A nanobody against a nucleotidyltransferase substrate binding protein

A leucine juts from a helix near the end of our target, a greasy spot among glutamines, a threonine and an arginine. The protein is a nucleotidyltransferase substrate binding protein from Bacteroidota, possibly a single domain of it, and our binder is a nanobody. Every structure and every verdict on binding here comes from computation, and none from measurement.

Here is the target: MENEDIRWVQRFNNFNKALNSLGVAIEEFREDENDEIVKVGMIKFFEMTYELAWNTMKDYYENQGETGIQGSKDAIKLSFTRGLITDAQKWFDMVDSRKLSVHTYDEDTANEVAKDIVDTYYNLFIQLQTRLQLEKLSS

And here is the starting nanobody: EVQLVESGGGLVQAGGSLRLFCAASGFIASSYNMAWLRQAPGKRREWVALIYSDGETAYADSVKDRFTISRDNAKNTVSLQMNSLKPEDTAIYFCARVYAARGALWGQGTQVTVSS

Modelled complex:
Amino acid sequence: MENEDIRWVQRFNNFNKALNSLGVAIEEFREDENDEIVKVGMIKFFEMTYELAWNTMKDYYENQGETGIQGSKDAIKLSFTRGLITDAQKWFDMVDSRKLSVHTYDEDTANEVAKDIVDTYYNLFIQLQTRLQLEKLSS
Amino acid sequence: EVQLVESGGGLVQAGGSLRLFCAASGFIASSYNMAWLRQAPGKRREWVALIYSDGETAYADSVKDRFTISRDNAKNTVSLQMNSLKPEDTAIYFCARVYAARGALWGQGTQVTVSS
């Protein structure tokens, strides 16, 4: 009852929906990695999932009384310092890939971002999901 | 059938050690993120340790440096080594396979009681 009213839990539910869509898109991409429509769609779901991920981190720590989280890098740094995530460098690499994702009209850029999503970033989102699910289960 | 069975609980004196085991059947434990949680009477359930499928681990602050989660892939088990036990560690301990979206697969739990 009280957990449903908590902002970070509501944001986490939306993160879960976006991550599920990204997972489906990755499966479609693996079936035909040369399909540009599928690739761009997967990158779009990555962008959505990324925005929800760091905003969930922010909401989680604001619920604990933190102030001054001014963007994704702040949320990632705090999450690493407090143990919500375990690999800060890979999350910072993801910040860079998120910036690159607006240039996916360039085929080399789109291929690089797509590969990193499949090989690295999807797992980072799954690990965050697991860690936050444990916080939710600890009610 | 998919199942988790905890064992190794018991009564131990403060400062002592205990090792819990979680036997997984019906799935490969190393393919999933696995956790230990605990619940004391009248308290909220809390997570204590997590092992990711890639082998990375995380711990709650209250047990950090005292508890160690590990797995034995050959036996398909997850273990929790608990050292320097305190009366506050008294709880039912649950092994869980954490699902991506909707909760967890739970075991039945094993009681740990730490006497002062």
């Amino acid at each position: 009852m009280e957990n449903e009213d908590i902002r970070w839990v509501q944001r986490f539910n939306n993160f879960n929906k976006a991550l599920n869509s990204l997972g489906v898109a990755i499966e479609e991409f693996r079936e035909d990695e040369n399909d540009e429509i599928v690739k761009v769609g997967m990158i779009k779901f990555f962008e959505m999932t990324y925005e929800l991920a760091w905003n969930t981190m922010k909401d989680y720590y604001e619920n604990q009384g933190e102030t001054g989280i001014q963007g994704s890098k702040d949320a990632i740094k705090l999450s690493f310092t407090r143990g919500l995530i375990t690999d800060a460098q890979k999350w910072f690499d993801m910040v860079d890939s998120r910036k690159l994702s607006v240039h996916t009209y360039d085929e080399d850029t789109a291929n690089e971002v797509a590969k990193d999503i499949v090989d690295t970033y999807y797992n980072l989102f799954i690990q965050l999901q697991t860690r936050l699910q444990l916080e939710k289960l600890s009610s | 059938e998919v199942q988790l069975v905890e064992s190794g609980g018991g009564l131990v004196q403060a400062g002592g050690s205990l090792r819990l085991f979680c036997a997984a059947s019906g799935f490969i434990a190393s393919s999933y993120n696995m956790a230990w949680l605990r619940q004391a009477p009248g308290k909220r359930r809390e997570w204590v340790a997590l092992i990711y499928s890639d082998g990375e681990t995380a711990y709650a602050d209250s047990v950090k440096d005292r508890f160690t989660i590990s797995r034995d892939n050959a036996k398909n088990t997850v273990s929790l080594q608990m050292n320097s036990l305190k009366p506050e560690d008294t709880a039912i301990y649950f092994c869980a396979r954490v699902y991506a979206a909707r909760g967890a697969l739970w075991g039945q739990g094993t009681q740990v009681t730490v006497s002062s």

We number each chain sequentially, without an antibody scheme. The nanobody ends at 116, so higher numbers always belong to the target.

That leucine is Leu134, and the nanobody surrounds it with Ala35, Trp47, Leu50 and Val98. Nearby, Asn33 hydrogen-bonds to Thr130, Tyr52 and Asp54 engage Gln127, and Trp106 rests against Leu137. All mutations are in the nanobody, and we compare each mutant with the parent, meaning the best design so far.

We begin in CDR3, with glutamine in place of Ala100, and predicted binding is unchanged. The alanine only brushes the target's Asn16 and Gln129. Glutamine is longer and can form hydrogen bonds, but it finds no lasting partner, so we keep the parent.

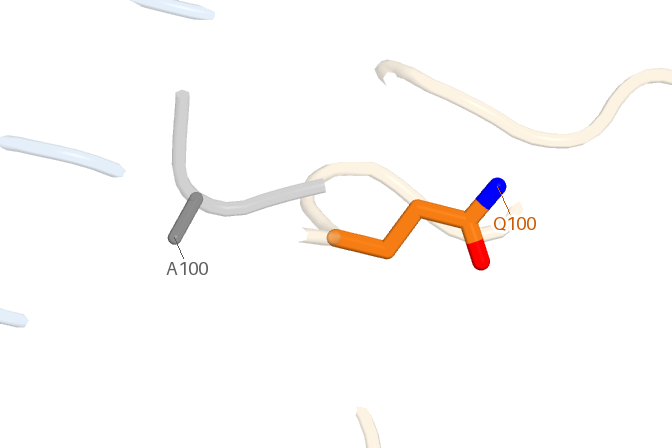
Glutamine in place of Ala100, with the old binder laid onto the new pose and no target residue near enough to draw; close-ups show old side chains in gray, new ones in orange and target residues in blue. Only one of the repeated predictions is pictured each time, with dashes for its possible hydrogen bonds; the text follows the consensus of the predictions, so the two can differ.

Proline in place of Gly103, in the same loop, is predicted to diminish binding. The glycine grazes Gln133 and Leu137, and the mutant cannot be placed reliably on the target. Proline restricts the backbone, perhaps in a way this part of the loop cannot accept.

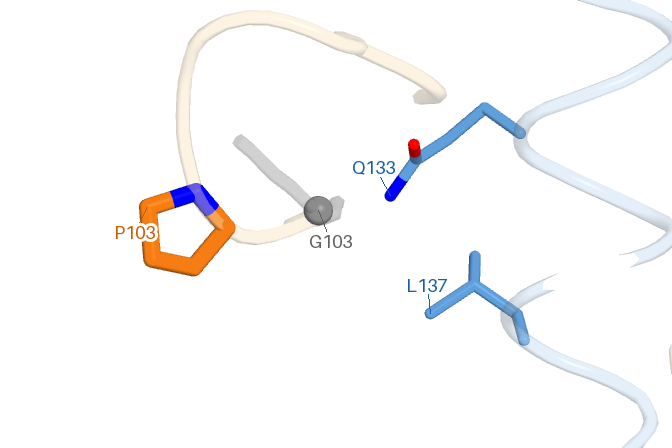
Proline in place of Gly103, with the target's Gln133 and Leu137.

Now take arginine in place of Leu50, in CDR2, with isoleucine in place of Ala104, in CDR3. Predicted affinity falls sharply. Leu50 lies against Thr130, Arg131 and Leu134, while Ala104 skims Leu137; the mutant yields no trustworthy arrangement. A positive charge beside Leu134 and Arg131 is a plausible culprit, but we cannot separate the two mutations.

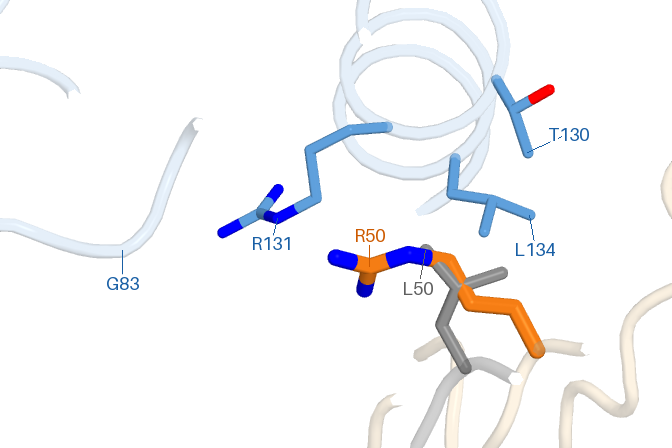
Arginine in place of Leu50, with the target's Gly83, Thr130, Arg131 and Leu134.

Asparagine in place of Asp54, in CDR2, is predicted to be neutral. The aspartate's hydrogen bond to Gln127 fades to a faint contact, while the nanobody's Glu56 picks up a bond to that glutamine. One acid may be covering for the other. The parent stays.

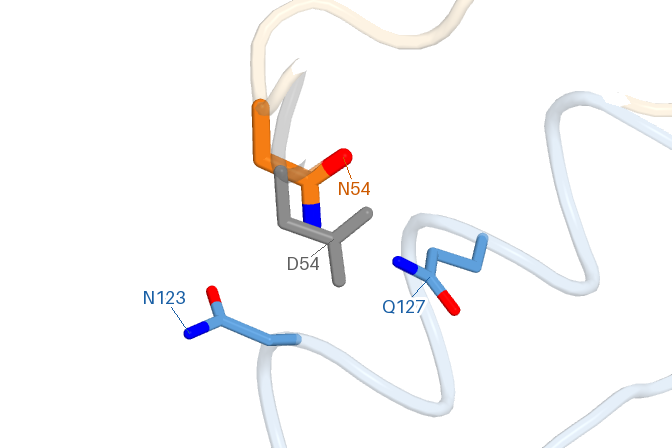
Asparagine in place of Asp54, with the target's Asn123 and Gln127.

Next we have lysine in place of Glu56, in CDR2, and proline in place of Ala100. The pair is predicted to boost binding, and becomes the parent. Where the glutamate hardly reaches the target's Thr86, the lysine forms a salt bridge with the target's Asp87, although it also approaches a like charge in the target's Lys90. The proline, meanwhile, settles against Gln129. Charge pairing and a snugger loop could each contribute.

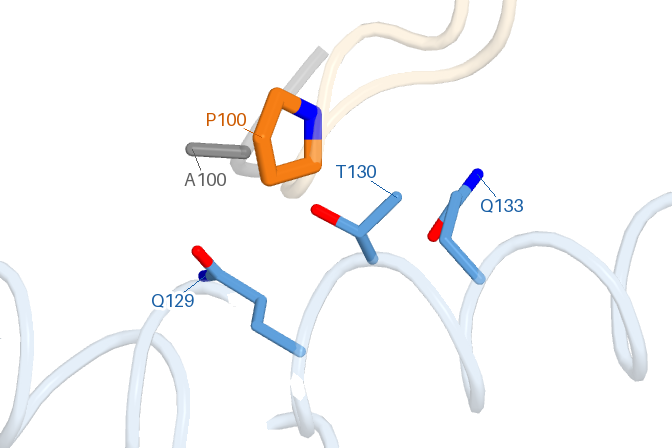
Proline in place of Ala100, with the target's Gln129, Thr130 and Gln133.

With glycine in place of Ala101, in CDR3, predicted binding is unchanged. Glancing contacts with the target's Asn16, Gln129 and Gln133 give way to a hydrogen bond from the glycine's backbone to Gln133. The added flexibility may offset that bond, and we leave the mutation behind.

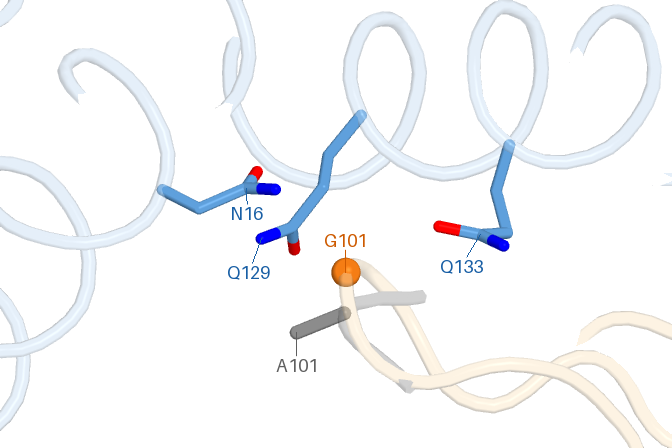
Glycine in place of Ala101, with the target's Asn16, Gln129 and Gln133.

Isoleucine in place of Val98 and alanine in place of Arg102, both in CDR3, are together predicted to stabilize the complex, and we carry both forward. Isoleucine meets the same Thr130, Gln133 and Leu134 as valine, and position 102 remains marginal to Gln133. The extra carbon may fill space beside Leu134, or shedding a long charged chain may help; the contacts do not decide.

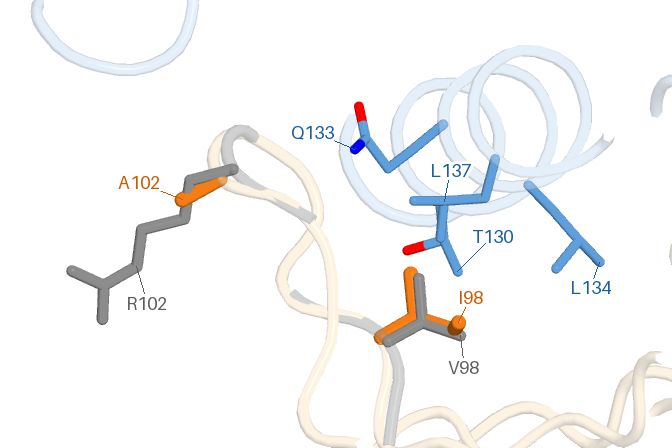
Isoleucine in place of Val98 and alanine in place of Arg102, with the target's Thr130, Gln133, Leu134 and Leu137.

What about serine in place of Tyr52, in CDR2? It is predicted to be strongly deleterious. The ring lies across Gln127 and Thr130, and little serine holds neither. Asp54 also loses its bond to Gln127, and Ala35 and the framework's Leu37 come away from Leu134. The tyrosine seems to help seat the whole surface.

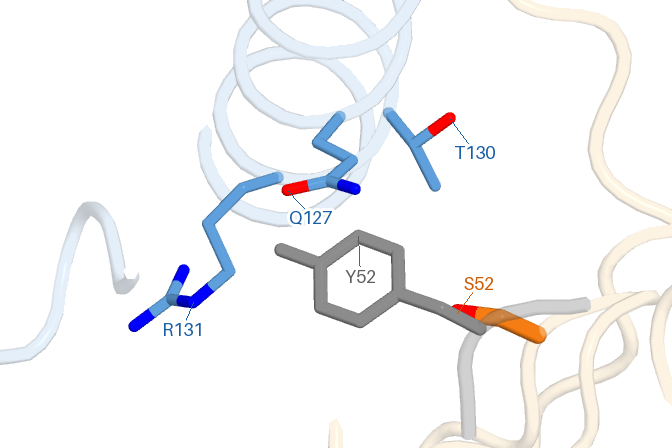
Serine in place of Tyr52, with the target's Gln127, Thr130 and Arg131.

For valine in place of Ala104, predicted affinity rises, giving us a new parent. Alanine scarcely reaches Leu137, whereas valine nestles against it. This is a lone mutation, and the natural reading is that its extra methyl groups bury more of a hydrophobic neighbor.

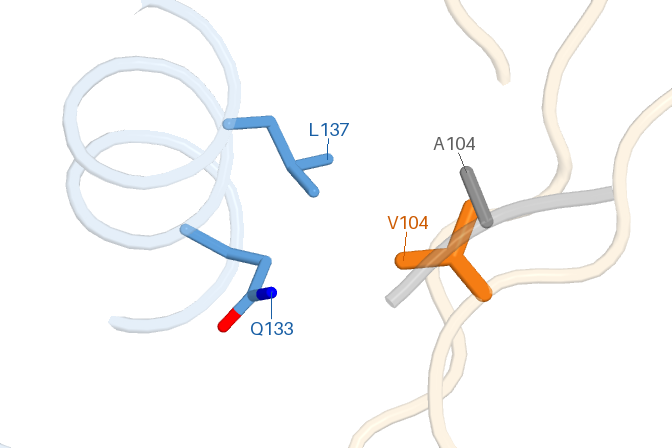
Valine in place of Ala104, with the target's Gln133 and Leu137.

Tryptophan in place of Tyr52 is predicted to destabilize the complex severely. The larger ring leaves Gln127 for Thr130 and Arg131, and the bond between Asp54 and Gln127 disappears. Lys56 does move away from the target's Lys90, but that is evidently little compensation. Being aromatic is apparently not enough here; size and placement seem to matter too.

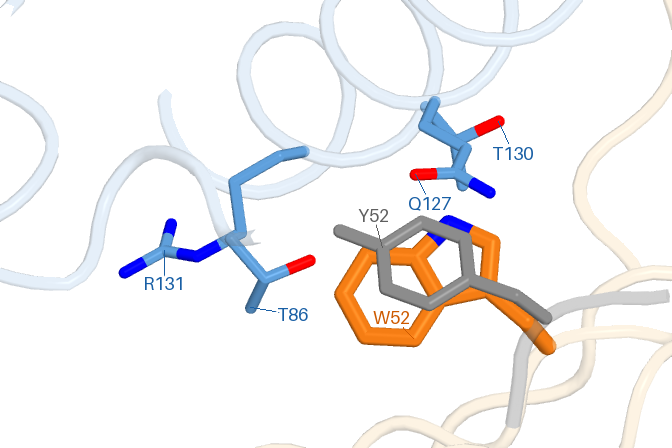
Tryptophan in place of Tyr52, with the target's Thr86, Gln127, Thr130 and Arg131.

Now we combine asparagine in place of Ala58, in CDR2, glycine in place of Ala101 and arginine in place of Gly103. The set is predicted to be neutral. Asparagine gains a hydrogen bond that alanine lacks, to the backbone of the target's Gly83. Position 101 trades a light touch on the target's Asn20 for one on Gln129, and position 103 stays out of steady contact. Again a new hydrogen bond brings no net gain, and the parent stands.

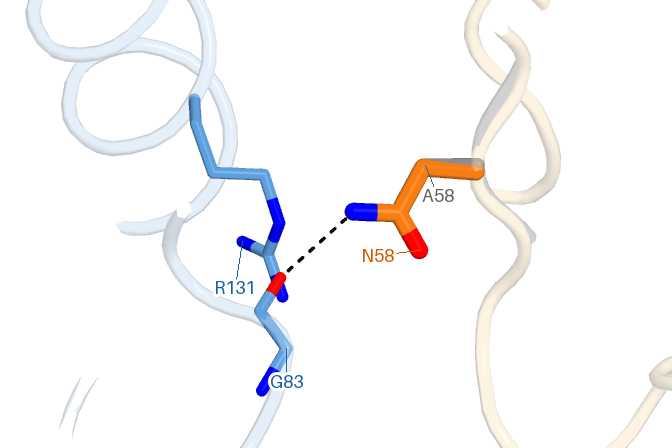
Asparagine in place of Ala58, with the target's Gly83 and Arg131.

With threonine in place of Ile28, in CDR1, and alanine in place of Tyr99 and glycine in place of Ala101, in CDR3, predicted binding is improved. We adopt all three. Neither Ile28 nor Tyr99 holds the target; threonine remains apart, and alanine just grazes Gln129. The glycine's backbone now hydrogen-bonds to Gln129. Since that glycine brings no gain in the earlier mutants, any benefit from it may depend on its companions, perhaps through a reshaped loop.

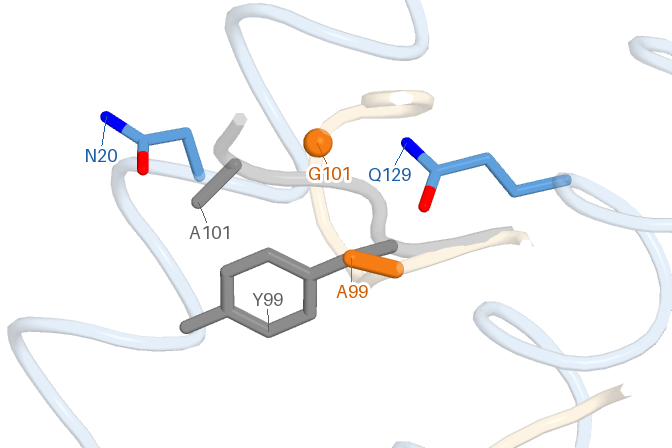
Alanine in place of Tyr99 and glycine in place of Ala101, with the target's Asn20 and Gln129.

Phenylalanine in place of Leu50 is predicted to diminish binding greatly. The ring keeps the leucine's contacts with Thr130 and Leu134 and adds Arg131. But Ala35 and Leu37 lose Leu134, and Gly101 loses its bond to Gln129. The bulkier side chain probably props the surfaces apart, gaining locally at its neighbors' expense.

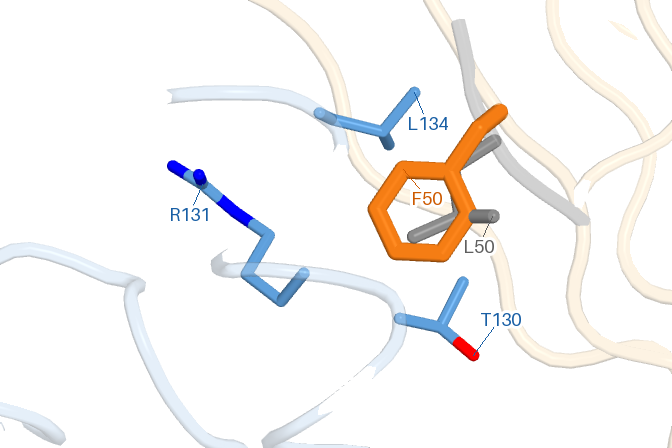
Phenylalanine in place of Leu50, with the target's Thr130, Arg131 and Leu134.

Aspartate in place of Ala99, with glycine in place of Ala102, leaves predicted binding unchanged. Position 99 still only skirts Gln129. Glycine gives up the alanine's close fit against Gln129 and Gln133 but keeps the backbone bond to Gln133, which needs no side chain, and Leu50 gains contact with Arg131. These shifts may balance out, and we retain the parent.

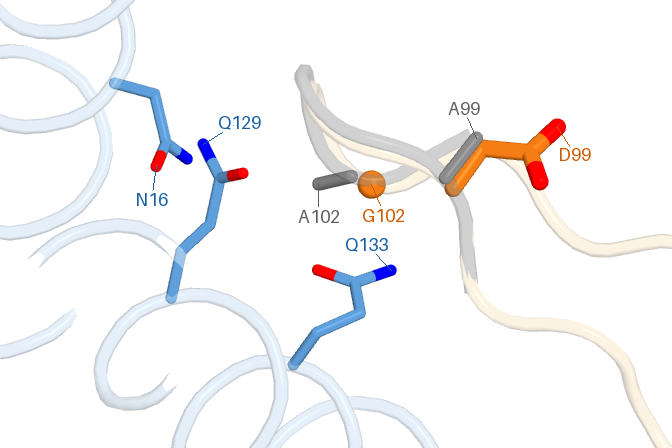
Glycine in place of Ala102 and aspartate in place of Ala99, with the target's Asn16, Gln129 and Gln133.

When we put isoleucine in place of Leu50 and glutamine in place of Tyr52, predicted affinity falls steeply. Isoleucine keeps Leu134 but loses Thr130, and glutamine only brushes Gln127 and Thr130. Ala35 and Leu37 again part from Leu134, and Asp54 loses its bond to Gln127. Those same losses accompany serine at 52, so the missing tyrosine could suffice, and we cannot judge isoleucine by itself.

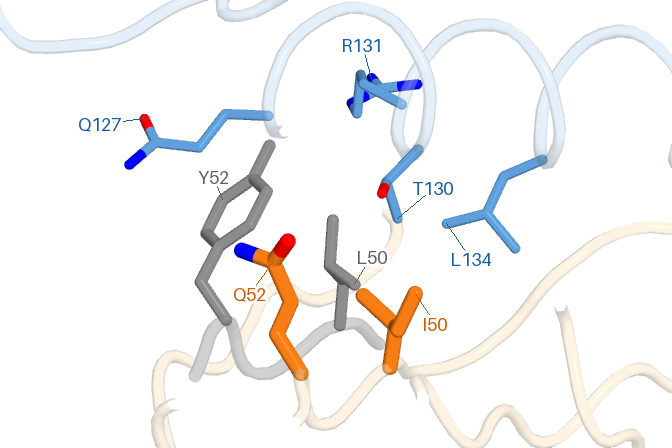
Isoleucine in place of Leu50 and glutamine in place of Tyr52, with the target's Gln127, Thr130, Arg131 and Leu134.

Arginine in place of Gly103, this time alone, is predicted to be beneficial and joins the parent. Neither residue has a persistent target contact, so the contacts do not explain the gain. The same mutation appears in an earlier neutral combination, on a different parent, so its effect may depend on context.

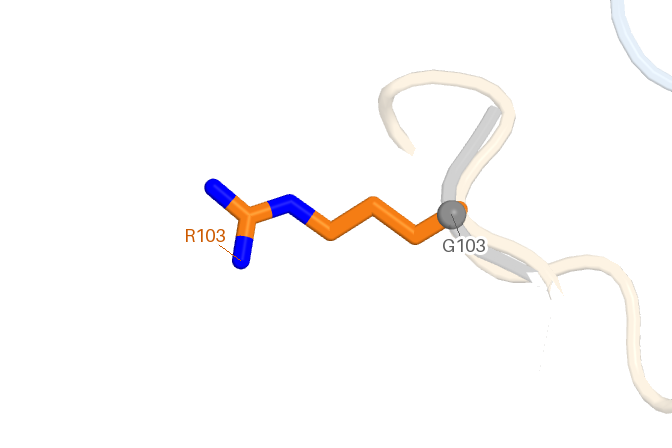
Arginine in place of Gly103, with no target residue near enough to draw.

With asparagine in place of Val104, predicted binding is greatly reduced. Valine fits against Gln133 and Leu137, and the similarly sized but polar asparagine hardly meets either. Leu37 loses Leu137, Pro100 slips from Ile126 to Gln129, and Gly101 loses its bond to Gln129. A hydrophobic contact here seems to anchor the loop.

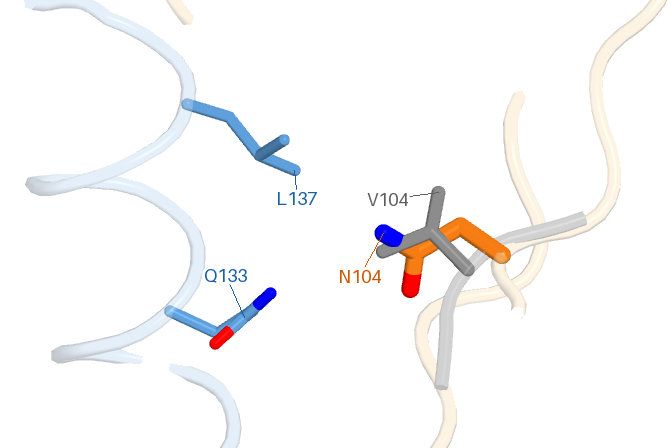
Asparagine in place of Val104, with the target's Gln133 and Leu137.

Arginine in place of Val104 is predicted to be highly deleterious. Its long chain still lies against Leu137 but lets go of Gln133. Leu37 loses both Leu134 and Leu137, and Pro100 again shifts from Ile126 to Gln129. Reaching the leucine is apparently insufficient when the side chain is bulky and charged.

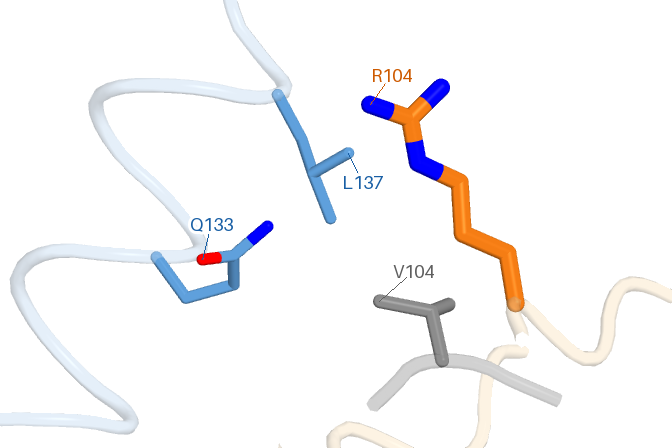
Arginine in place of Val104, with the target's Gln133 and Leu137.

Our best design overall is therefore the mutant that gains Arg103 as a lone change. It also carries Thr28, Lys56, Ile98, Ala99, Pro100, Gly101, Ala102 and Val104. Its modelled interface is confident, and its predicted binding is greatly improved over the start.

Here is its sequence: EVQLVESGGGLVQAGGSLRLFCAASGFTASSYNMAWLRQAPGKRREWVALIYSDGKTAYADSVKDRFTISRDNAKNTVSLQMNSLKPEDTAIYFCARIAPGARVLWGQGTQVTVSS

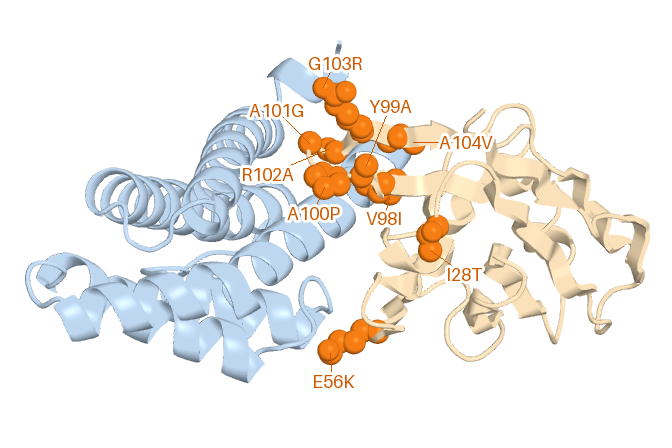
The whole final complex, with the target in pale blue, the nanobody in pale orange and side chains that differ from the start as orange spheres.

So what does this target want? The predictions favor a closely fitted hydrophobic surface over its Leu134 and Leu137, supplied by the nanobody's Ala35, Leu37, Trp47, Leu50, Ile98, Val104 and Trp106. They favor leucine at 50, a compact nonpolar side chain such as valine at 104, and tyrosine at 52 against Gln127.

Around that core, the favored design hydrogen-bonds Asn33 to Thr130, Trp47 to Glu135 and Ser138, and Arg45 to the backbone of Leu137, though none of these nanobody positions is varied here. It offers a positive charge at 56 to the target's Asp87, a proline at 100 to Ile126, and small residues at 101 and 102 whose backbones reach Gln129 and Gln133. Those choices arrive in combinations, so their individual worth is uncertain.

The predictions argue against extra bulk at 50, serine or tryptophan at 52, proline at 103, and polar or charged side chains at 104. They also give little reward for simply adding a hydrogen bond at the rim, and they disfavor new contacts that pull neighboring residues off the target's two leucines.